# Substitutions in a minibinder against an archaeal cupin

The target is a cupin domain-containing protein from Archaea, possibly one domain of a longer chain. The binder is a helical miniprotein of 93 residues.

Target sequence: MITRAVDTKTVKVTNKITRRMVVCGQKCQIIEFVLEKGAVIPAHRHPHEQIGYVQKGKLKMLIDGQISILTQGDGYWIEPNVEHEVEVLEDSIAIDVFSPPREDFKT

Starting binder sequence: QKLTKEDIEKIKKVIKALLDSDDDDEEKQEKNFKYMDELVEKYGLKDKFLEYYKKAGEGSKGSLKSAYIKVFIDYAMSQNKKLTYSDFTEIYI

Co-folded model of the target and the binder:
């Protein structure tokens, strides 16, 4: 099954963050996050495994207490229930894969 | 000292304001930070806030936001196990 970008829904999470569910399979889900400079994703955790990469921009990520600065092409792996937070240092686009799919991101 | 129900509801509103706020509105940001700082003093959370701020990399409004938000979510959830991250923010990424 093919999903066309024009048929996807962009959801406003905050004034500085939107998400778009690109495609959702039975076990994996791809989400595009558009992140304005100055956005903060506060410390939290979830049971879903998350991997992703920075398609554009610059992020400061704190994963399990370790700070990394990520730019275009850099990837990250967040194991289930690992605490993480993000500060958006430049206007950015992140592509994230969740397994299992995030039910809260299907709407 | 336990967070009151009133303080929990105010904290939720201030977290939303910090995460949605336009960085250009410095007066509004200062009011929100001042309120969070008053609560830090009221509940004896200064040492924990400074620890989180240092771990977040110090020196930016983003680090301040993350440290204030984390210290209060962690404190609230430690006192009431019915509370979750989604009670405080829609940013659950």

The site is mostly strand and loop. On the target it includes a nonpolar stretch at Val40, Ile41 and Pro42, the neighboring His44 and His46, and a charged surface formed by Lys60, Glu83, Glu85 and Glu87. The binder meets it with its first, third and fourth helices, nearby loops and its C-terminal tail.

All the complexes here are computed models, and every outcome is a prediction drawn from them, with nothing measured. Each variant is built on the best design so far, the incumbent, and compared with it.

## S66A and I91V

This pair is predicted to strengthen binding and becomes the incumbent. In the binder's fourth helix, Ser66 hydrogen bonds to target Glu85, whereas alanine, a better helix former, simply packs against it. In the tail, Val91 keeps the isoleucine's contacts with target Ile41 and Pro42 but gives up Thr14 and Ile17. The contacts alone do not explain the gain, and neither substitution can be credited separately.

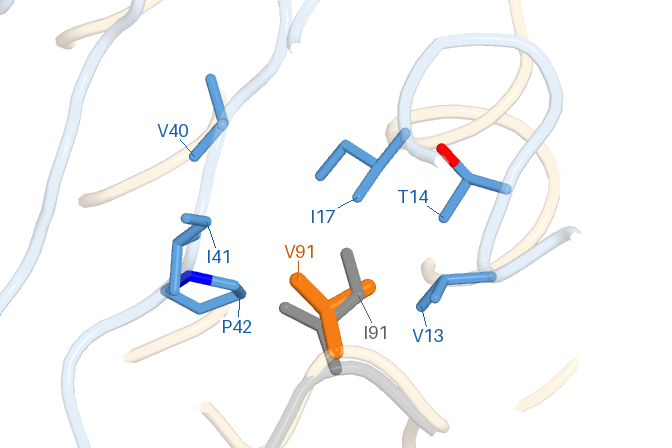
I91V beside target Thr14, Ile17, Ile41 and Pro42, with the old side chain gray, the new one orange and target residues blue. Dashes in these pictures mark polar contacts in a single prediction; the text follows the consensus of the predictions, so the two can differ.

## K81P and Y92Q

The model finds these harmless but no improvement, so the incumbent stays. Binder loop position 81 has no persistent target contact with either residue. In the tail, Gln92 preserves the tyrosine's packing on target His44 and its backbone hydrogen bond to Arg102. It loses His46, as does the backbone of binder Ile93, so those His46 contacts appear dispensable here.

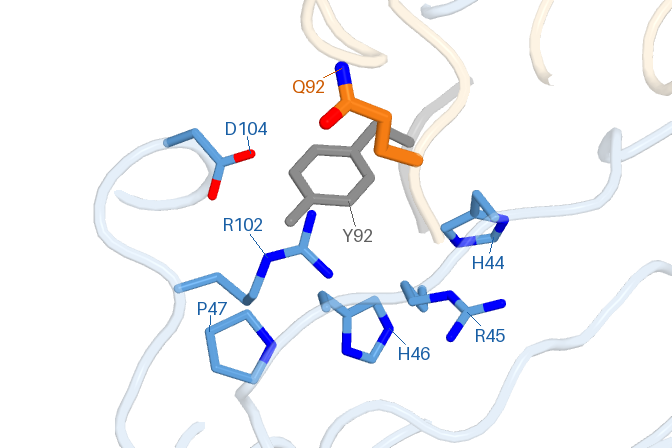
Y92Q near target His44, His46 and Arg102.

## D23E and K70S

This variant underperforms in silico and is set aside. Binder loop residue 23 only grazes the target before and after. Lys70, in the fourth helix, packs on target Ala43 and forms a salt bridge with Glu83, and serine is too short to do either. That loss is the likelier cause, even though binder Lys55 picks up a bridge to Glu83.

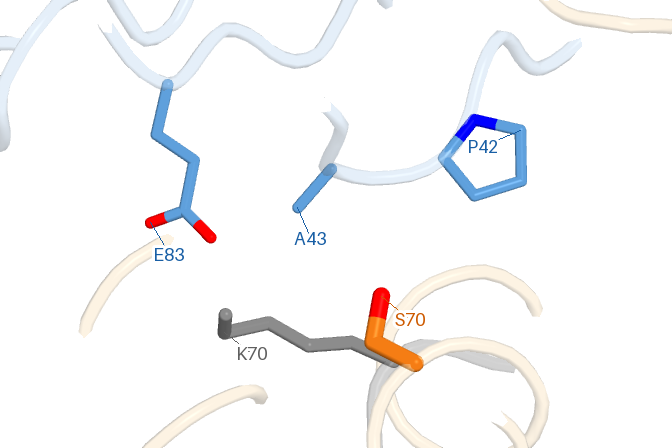
K70S beside target Pro42, Ala43 and Glu83.

## D23E and Y92K

Together these are predicted to destabilize the complex considerably and are dropped. Binder Glu23 again stays peripheral. Lys92 abandons the tyrosine's contacts with target His44, His46 and Arg102 and lies against Asp104 and Phe105, while binder Ile93 rearranges its own contacts. A positive charge may sit poorly near the target arginine, displacing the tail.

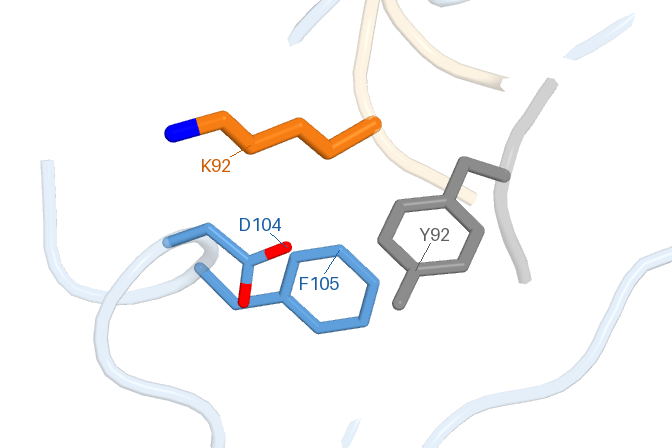
Y92K with target Asp104 and Phe105, the old binder laid onto the new pose.

## L19S and D23Y

By the model, this variant is much less likely to bind, and it is not kept. Leu19, in the binder's first helix, covers target Val40 and Pro42, while serine merely brushes Lys16. Binder Tyr23 makes new contacts, packing on target Lys37 and Gly38 and hydrogen bonding to Glu87. These apparently cannot repay the lost hydrophobic packing and a lost backbone hydrogen bond from binder Asp20 to target Asn15.

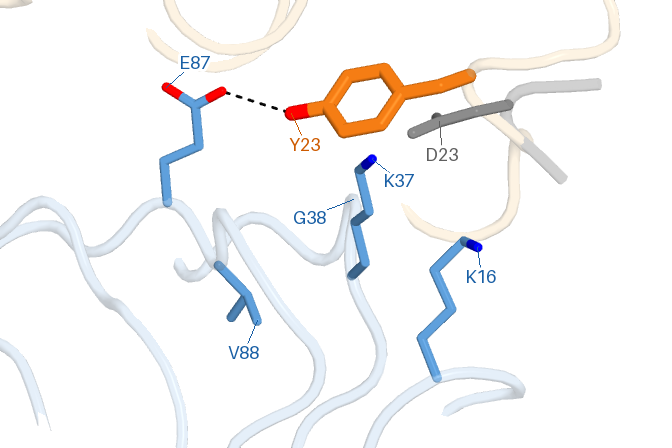
D23Y among target Lys16, Lys37, Gly38 and Glu87.

## S63F and I93W

The predicted effect is very harmful, and the incumbent stands. In the binder's fourth helix, Phe63 trades the serine's hydrogen bond to target Lys60 for broad packing that includes Leu62, Glu85 and Glu87. At the C terminus, Ile93 rests on target Phe33 and Ile41; tryptophan reaches further, to Tyr76, Val86 and Asp96 among others. Meanwhile binder Lys65 leaves target Val40, and binder Tyr92 loses its bond to target Arg102. The added bulk may disturb the surrounding fit.

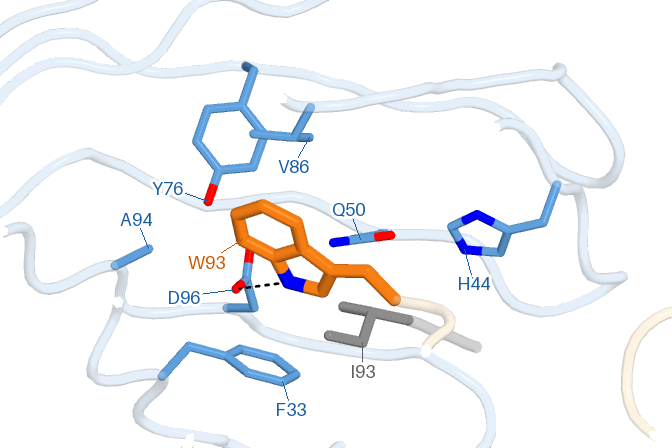
I93W surrounded by target Phe33, Tyr76, Val86 and Asp96.

## D23Y, A66Y and Y85S

This combination underperforms badly in silico and is discarded. The model cannot place the binder reliably, so the new contacts are unknown. In the incumbent, binder Asp23 is peripheral, Ala66 sits against target Glu85, and binder Tyr85 packs from its loop on target His44 and Arg45. Crowding at 66 and loss of the ring at 85 are both plausible causes.

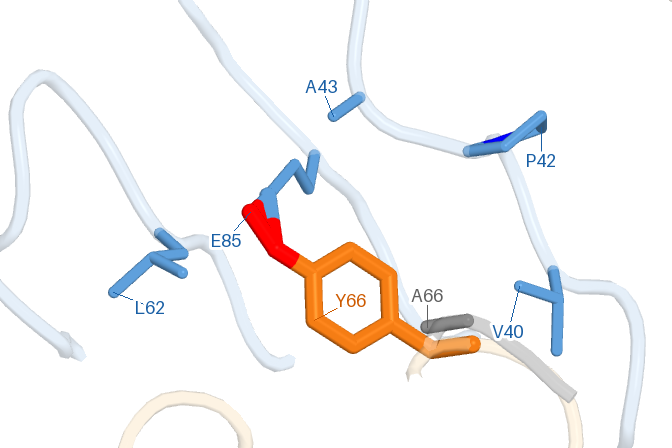
A66Y near target Pro42, Leu62 and Glu85.

## D23M and S60D

These are predicted to weaken binding and are not carried forward. Binder Met23 loses even the aspartate's glancing contacts. In the loop before the fourth helix, binder Ser60 hydrogen bonds to target Glu87. Aspartate gains a salt bridge with target Lys60 but puts a negative charge beside Glu87, and that repulsion may outweigh the bridge.

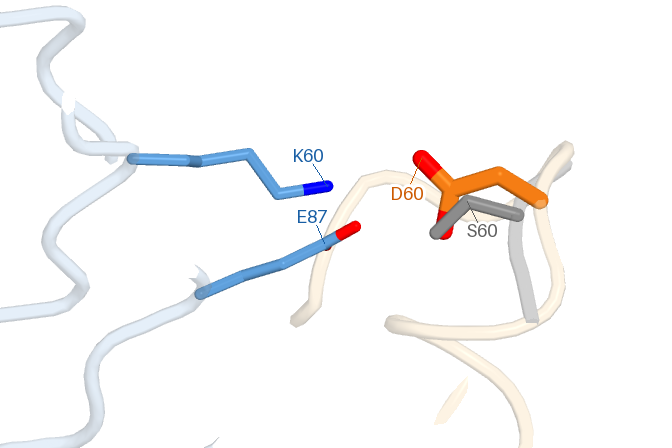
S60D with target Lys60 and Glu87.

## D20N, S21A and A56R

The model predicts that this trio is helpful, and it becomes the incumbent. Binder Asn20, ending the first helix, keeps the aspartate's hydrogen bonds with target Asn15 and adds packing on Thr14. Binder residue 21 only skims target Lys16 either way.

The largest change is in the binder's third helix, where Ala56 offers just a backbone hydrogen bond to target Lys60. Arginine retains it, packs on target Leu62 and Glu85, and forms a salt bridge with Glu85. A long side chain with a positive tip suits this mixed surface, though its share of the gain is not isolated.

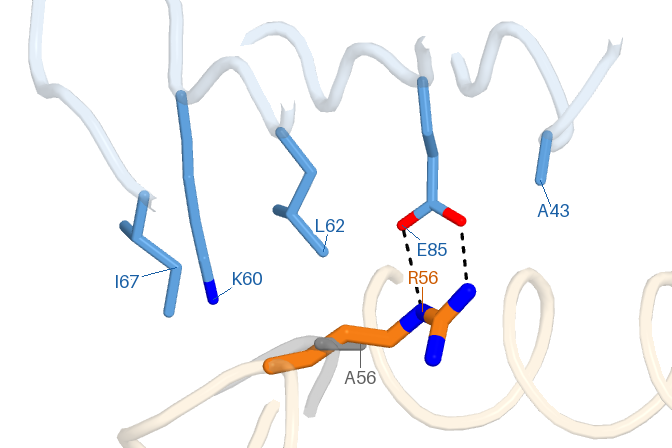
A56R beside target Lys60, Leu62 and Glu85.

## L19D and E58A

Predicted binding is much weaker with this pair, which is dropped. Binder Asp19 scarcely reaches target Thr14 and Pro42, forfeiting the leucine's packing on Val40 and Pro42. Binder loop residue 58 loses only a slight contact with target Lys60. As with serine, a short polar residue at 19 seems a poor match for the nonpolar patch.

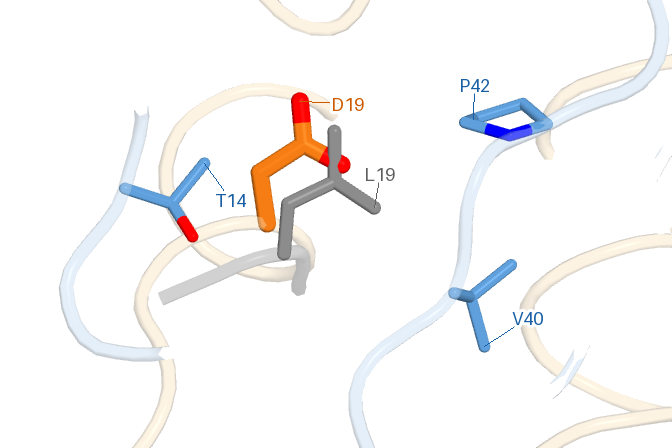
L19D near target Thr14, Val40 and Pro42.

## R56M and G62A

The variant is less likely to bind, by the model, and the incumbent remains. Binder Met56 keeps the arginine's backbone bond and its packing on target Leu62 and Glu85, but cannot form the salt bridge. In the fourth helix, Ala62 presses on target Glu87, which glycine only grazes, and neighboring binder Ser63 loses its hydrogen bond to target Lys60. Either the missing charge or the extra methyl could be responsible.

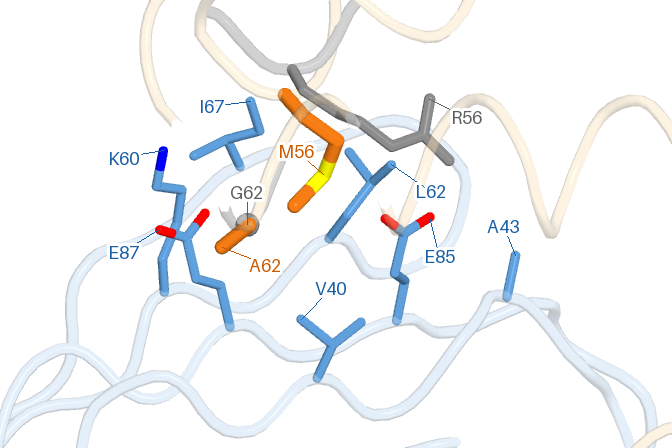
R56M and G62A with target Lys60, Leu62, Glu85 and Glu87.

## D25E and S60T

This variant outperforms the incumbent in silico and replaces it. Binder loop residue 25 makes no lasting target contact in either form. Binder Thr60 keeps the serine's hydrogen bond to target Glu87, and its branched side chain may steady the loop. Elsewhere, binder Ile93 gains a backbone bond to target Arg102 and binder Tyr85 leaves target Arg45. The contacts offer no clear explanation for the gain.

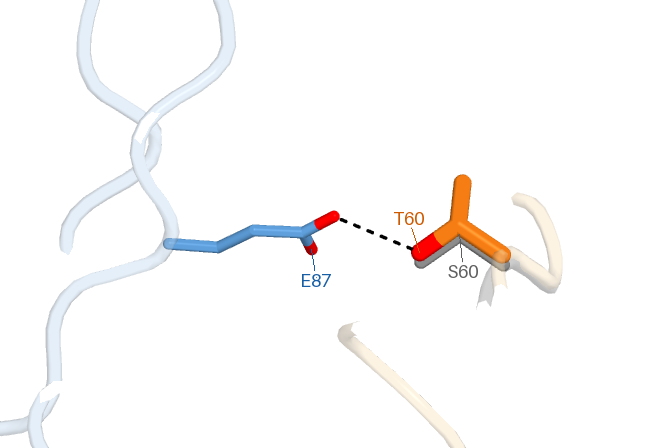
S60T beside target Glu87.

## D22G and E58M

These two are predicted to be harmful and are left behind. Both lie in binder loops and remove only marginal contacts, Asp22 with target Asn15 and Glu58 with target Lys60. Binder Ser63 even gains a hydrogen bond to target Glu87. The contacts say little here, though glycine may loosen its loop.

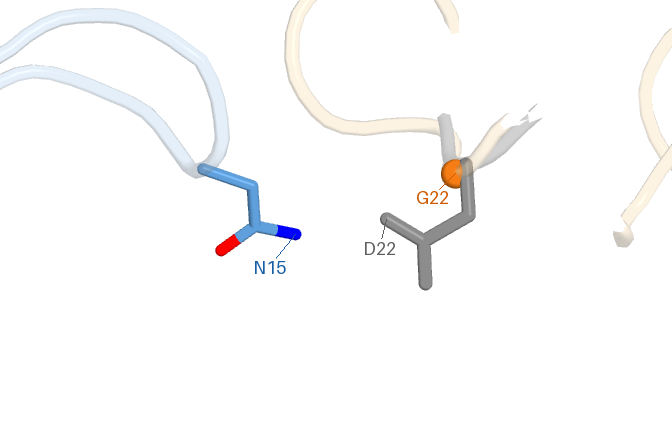
D22G near target Asn15.

## D22P, R56K and E58K

The model expects this set to destabilize the complex, so it is not adopted. Binder Pro22 grazes target Asn15 as aspartate does, and Lys58 gains a backbone hydrogen bond to target Lys60. Binder Lys56 keeps the salt bridge with target Glu85 but loses the arginine's packing on Leu62 and Glu85. Read alongside methionine, this suggests that position 56 benefits from both packing and charge, although neither is tested alone.

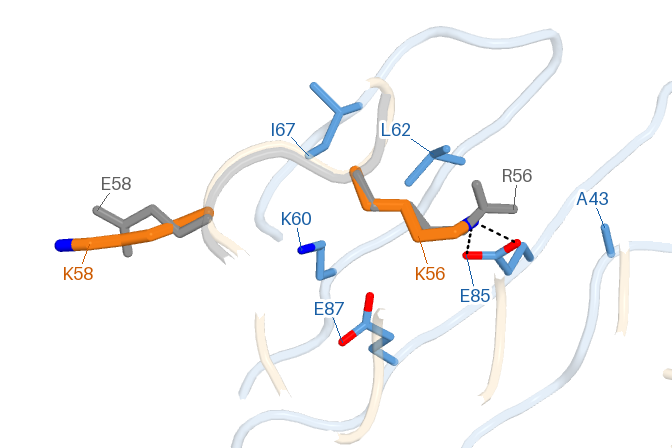
R56K and E58K with target Lys60, Leu62 and Glu85.

## R56M and Y92F

Here the prediction is a large weakening of binding, and the incumbent holds. Binder Met56 again lacks the bridge to target Glu85. Binder Phe92 keeps target His44 and the backbone bond to Arg102, but loses the tyrosine's packing on His46 and Arg102. The drop exceeds that of the earlier R56M variant, hinting that the hydroxyl matters. Glutamine makes similar contacts without a predicted penalty, so polarity may count for more than the ring.

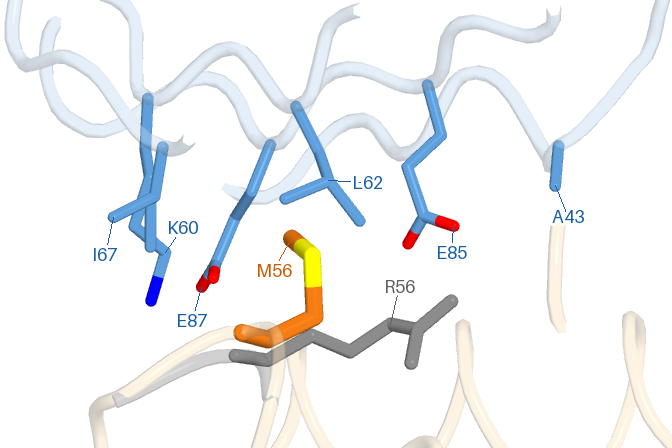
R56M beside target Lys60, Leu62 and Glu85.

## G62R, K70I and V91W

This design is far less likely to bind, by the model, and is discarded. No reliable arrangement of the complex emerges. Isoleucine cannot reproduce the bridge from binder Lys70 to target Glu83. The other substitutions put large side chains where binder Gly62 skims target Val40 and Glu87 and where binder Val91 packs on target Ile41 and Pro42. Crowding is plausible, but the causes cannot be separated.

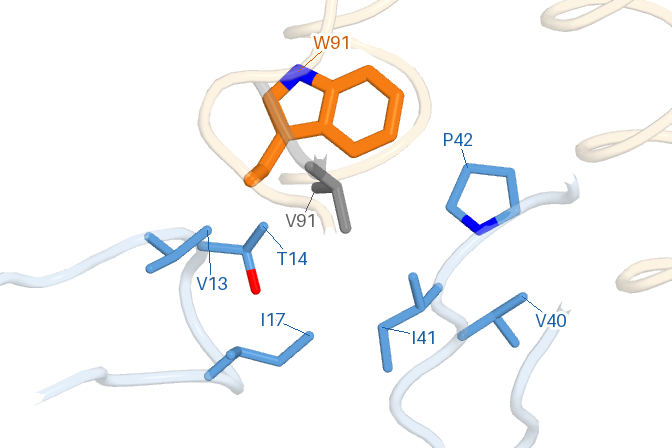
V91W near target Ile17, Ile41 and Pro42.

## T60I, Y85I and Y92E

The three are predicted to be strongly harmful and are not retained. Binder Ile60 has no hydroxyl for target Glu87, and binder Ile85 keeps the tyrosine's contact with target His44 but loses Pro42. Binder Glu92 leaves target His44, His46 and Arg102 and ends up against the like-charged Asp104, while binder Val91 slips off target Ile41. As with lysine, a charge at 92 accompanies a displaced tail.

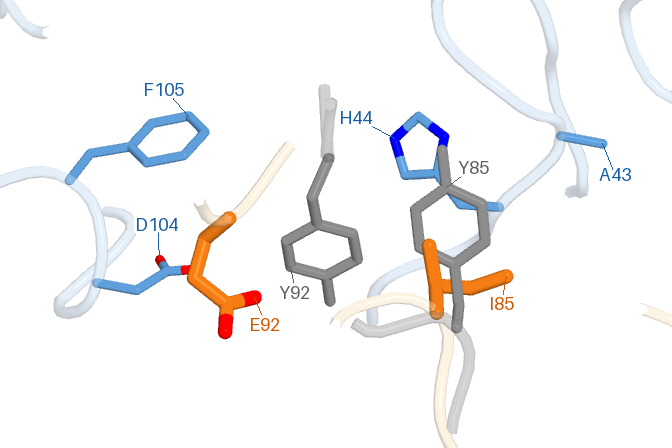
Y92E and Y85I with target His44 and Asp104, the old binder laid onto the new pose.

## T60V, S63A and Y85W

In silico this variant underperforms by a wide margin, leaving the incumbent in place. Binder Val60 has threonine's shape but cannot hydrogen bond to target Glu87, and binder Ala63 loses the serine's bond to target Lys60. Binder Trp85 still packs on target His44 but no longer on Pro42. Removing the hydroxyls that face this charged surface probably contributes.

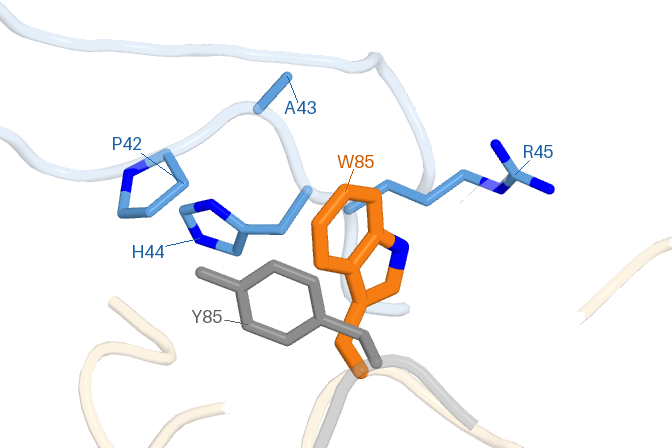
Y85W beside target Pro42, His44 and Arg45.

## The best design and what the target favors

The best design is the incumbent established by D25E and S60T, which also carries D20N, S21A, A56R, S66A and I91V. It far outperforms the starting binder in silico, and its interface is modeled with confidence.

Final binder sequence: QKLTKEDIEKIKKVIKALLNADDDEEEKQEKNFKYMDELVEKYGLKDKFLEYYKKRGEGTKGSLKAAYIKVFIDYAMSQNKKLTYSDFTEVYI

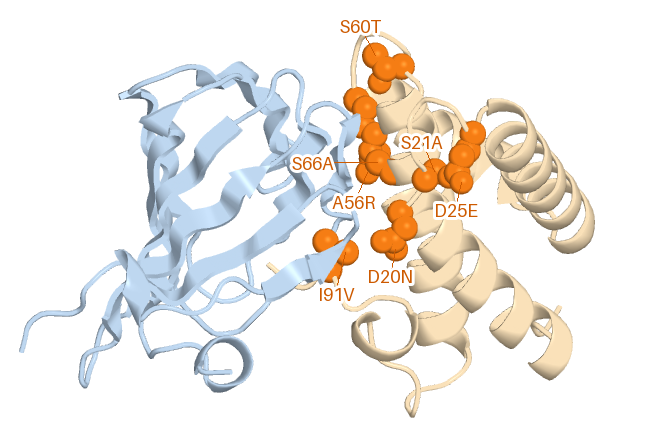
The whole final complex, with the target pale blue, the binder pale orange and side chains that differ from the start as orange spheres.

Because substitutions came in groups, the preferences at individual positions are inferences. Over target Val40, Ile41 and Pro42, the predictions favor moderately sized hydrophobic residues, namely binder Leu19, Ile69 and Val91. Binder Ile93 packs on target Phe33 and Ile41 while its backbone bonds to His44, His46 and Arg102. Near target His44 they favor tyrosine at binder 85 and a polar, uncharged residue at 92, either tyrosine or glutamine.

On the charged surface they favor binder Arg56 for target Leu62 and Glu85, and binder Lys70 for target Glu83. Small hydroxyl residues suit binder 60 and 63, facing target Glu87 and Lys60 respectively, while binder 62 and 66 are best left small. Binder Asn20 ties the first helix to target Thr14 and Asn15.

The predictions disfavor short polar residues at binder 19, a charge or phenylalanine at 92, loss of the hydroxyl at 60, and large aromatics at 63, 66, 91 or 93, even where the bulk adds contacts.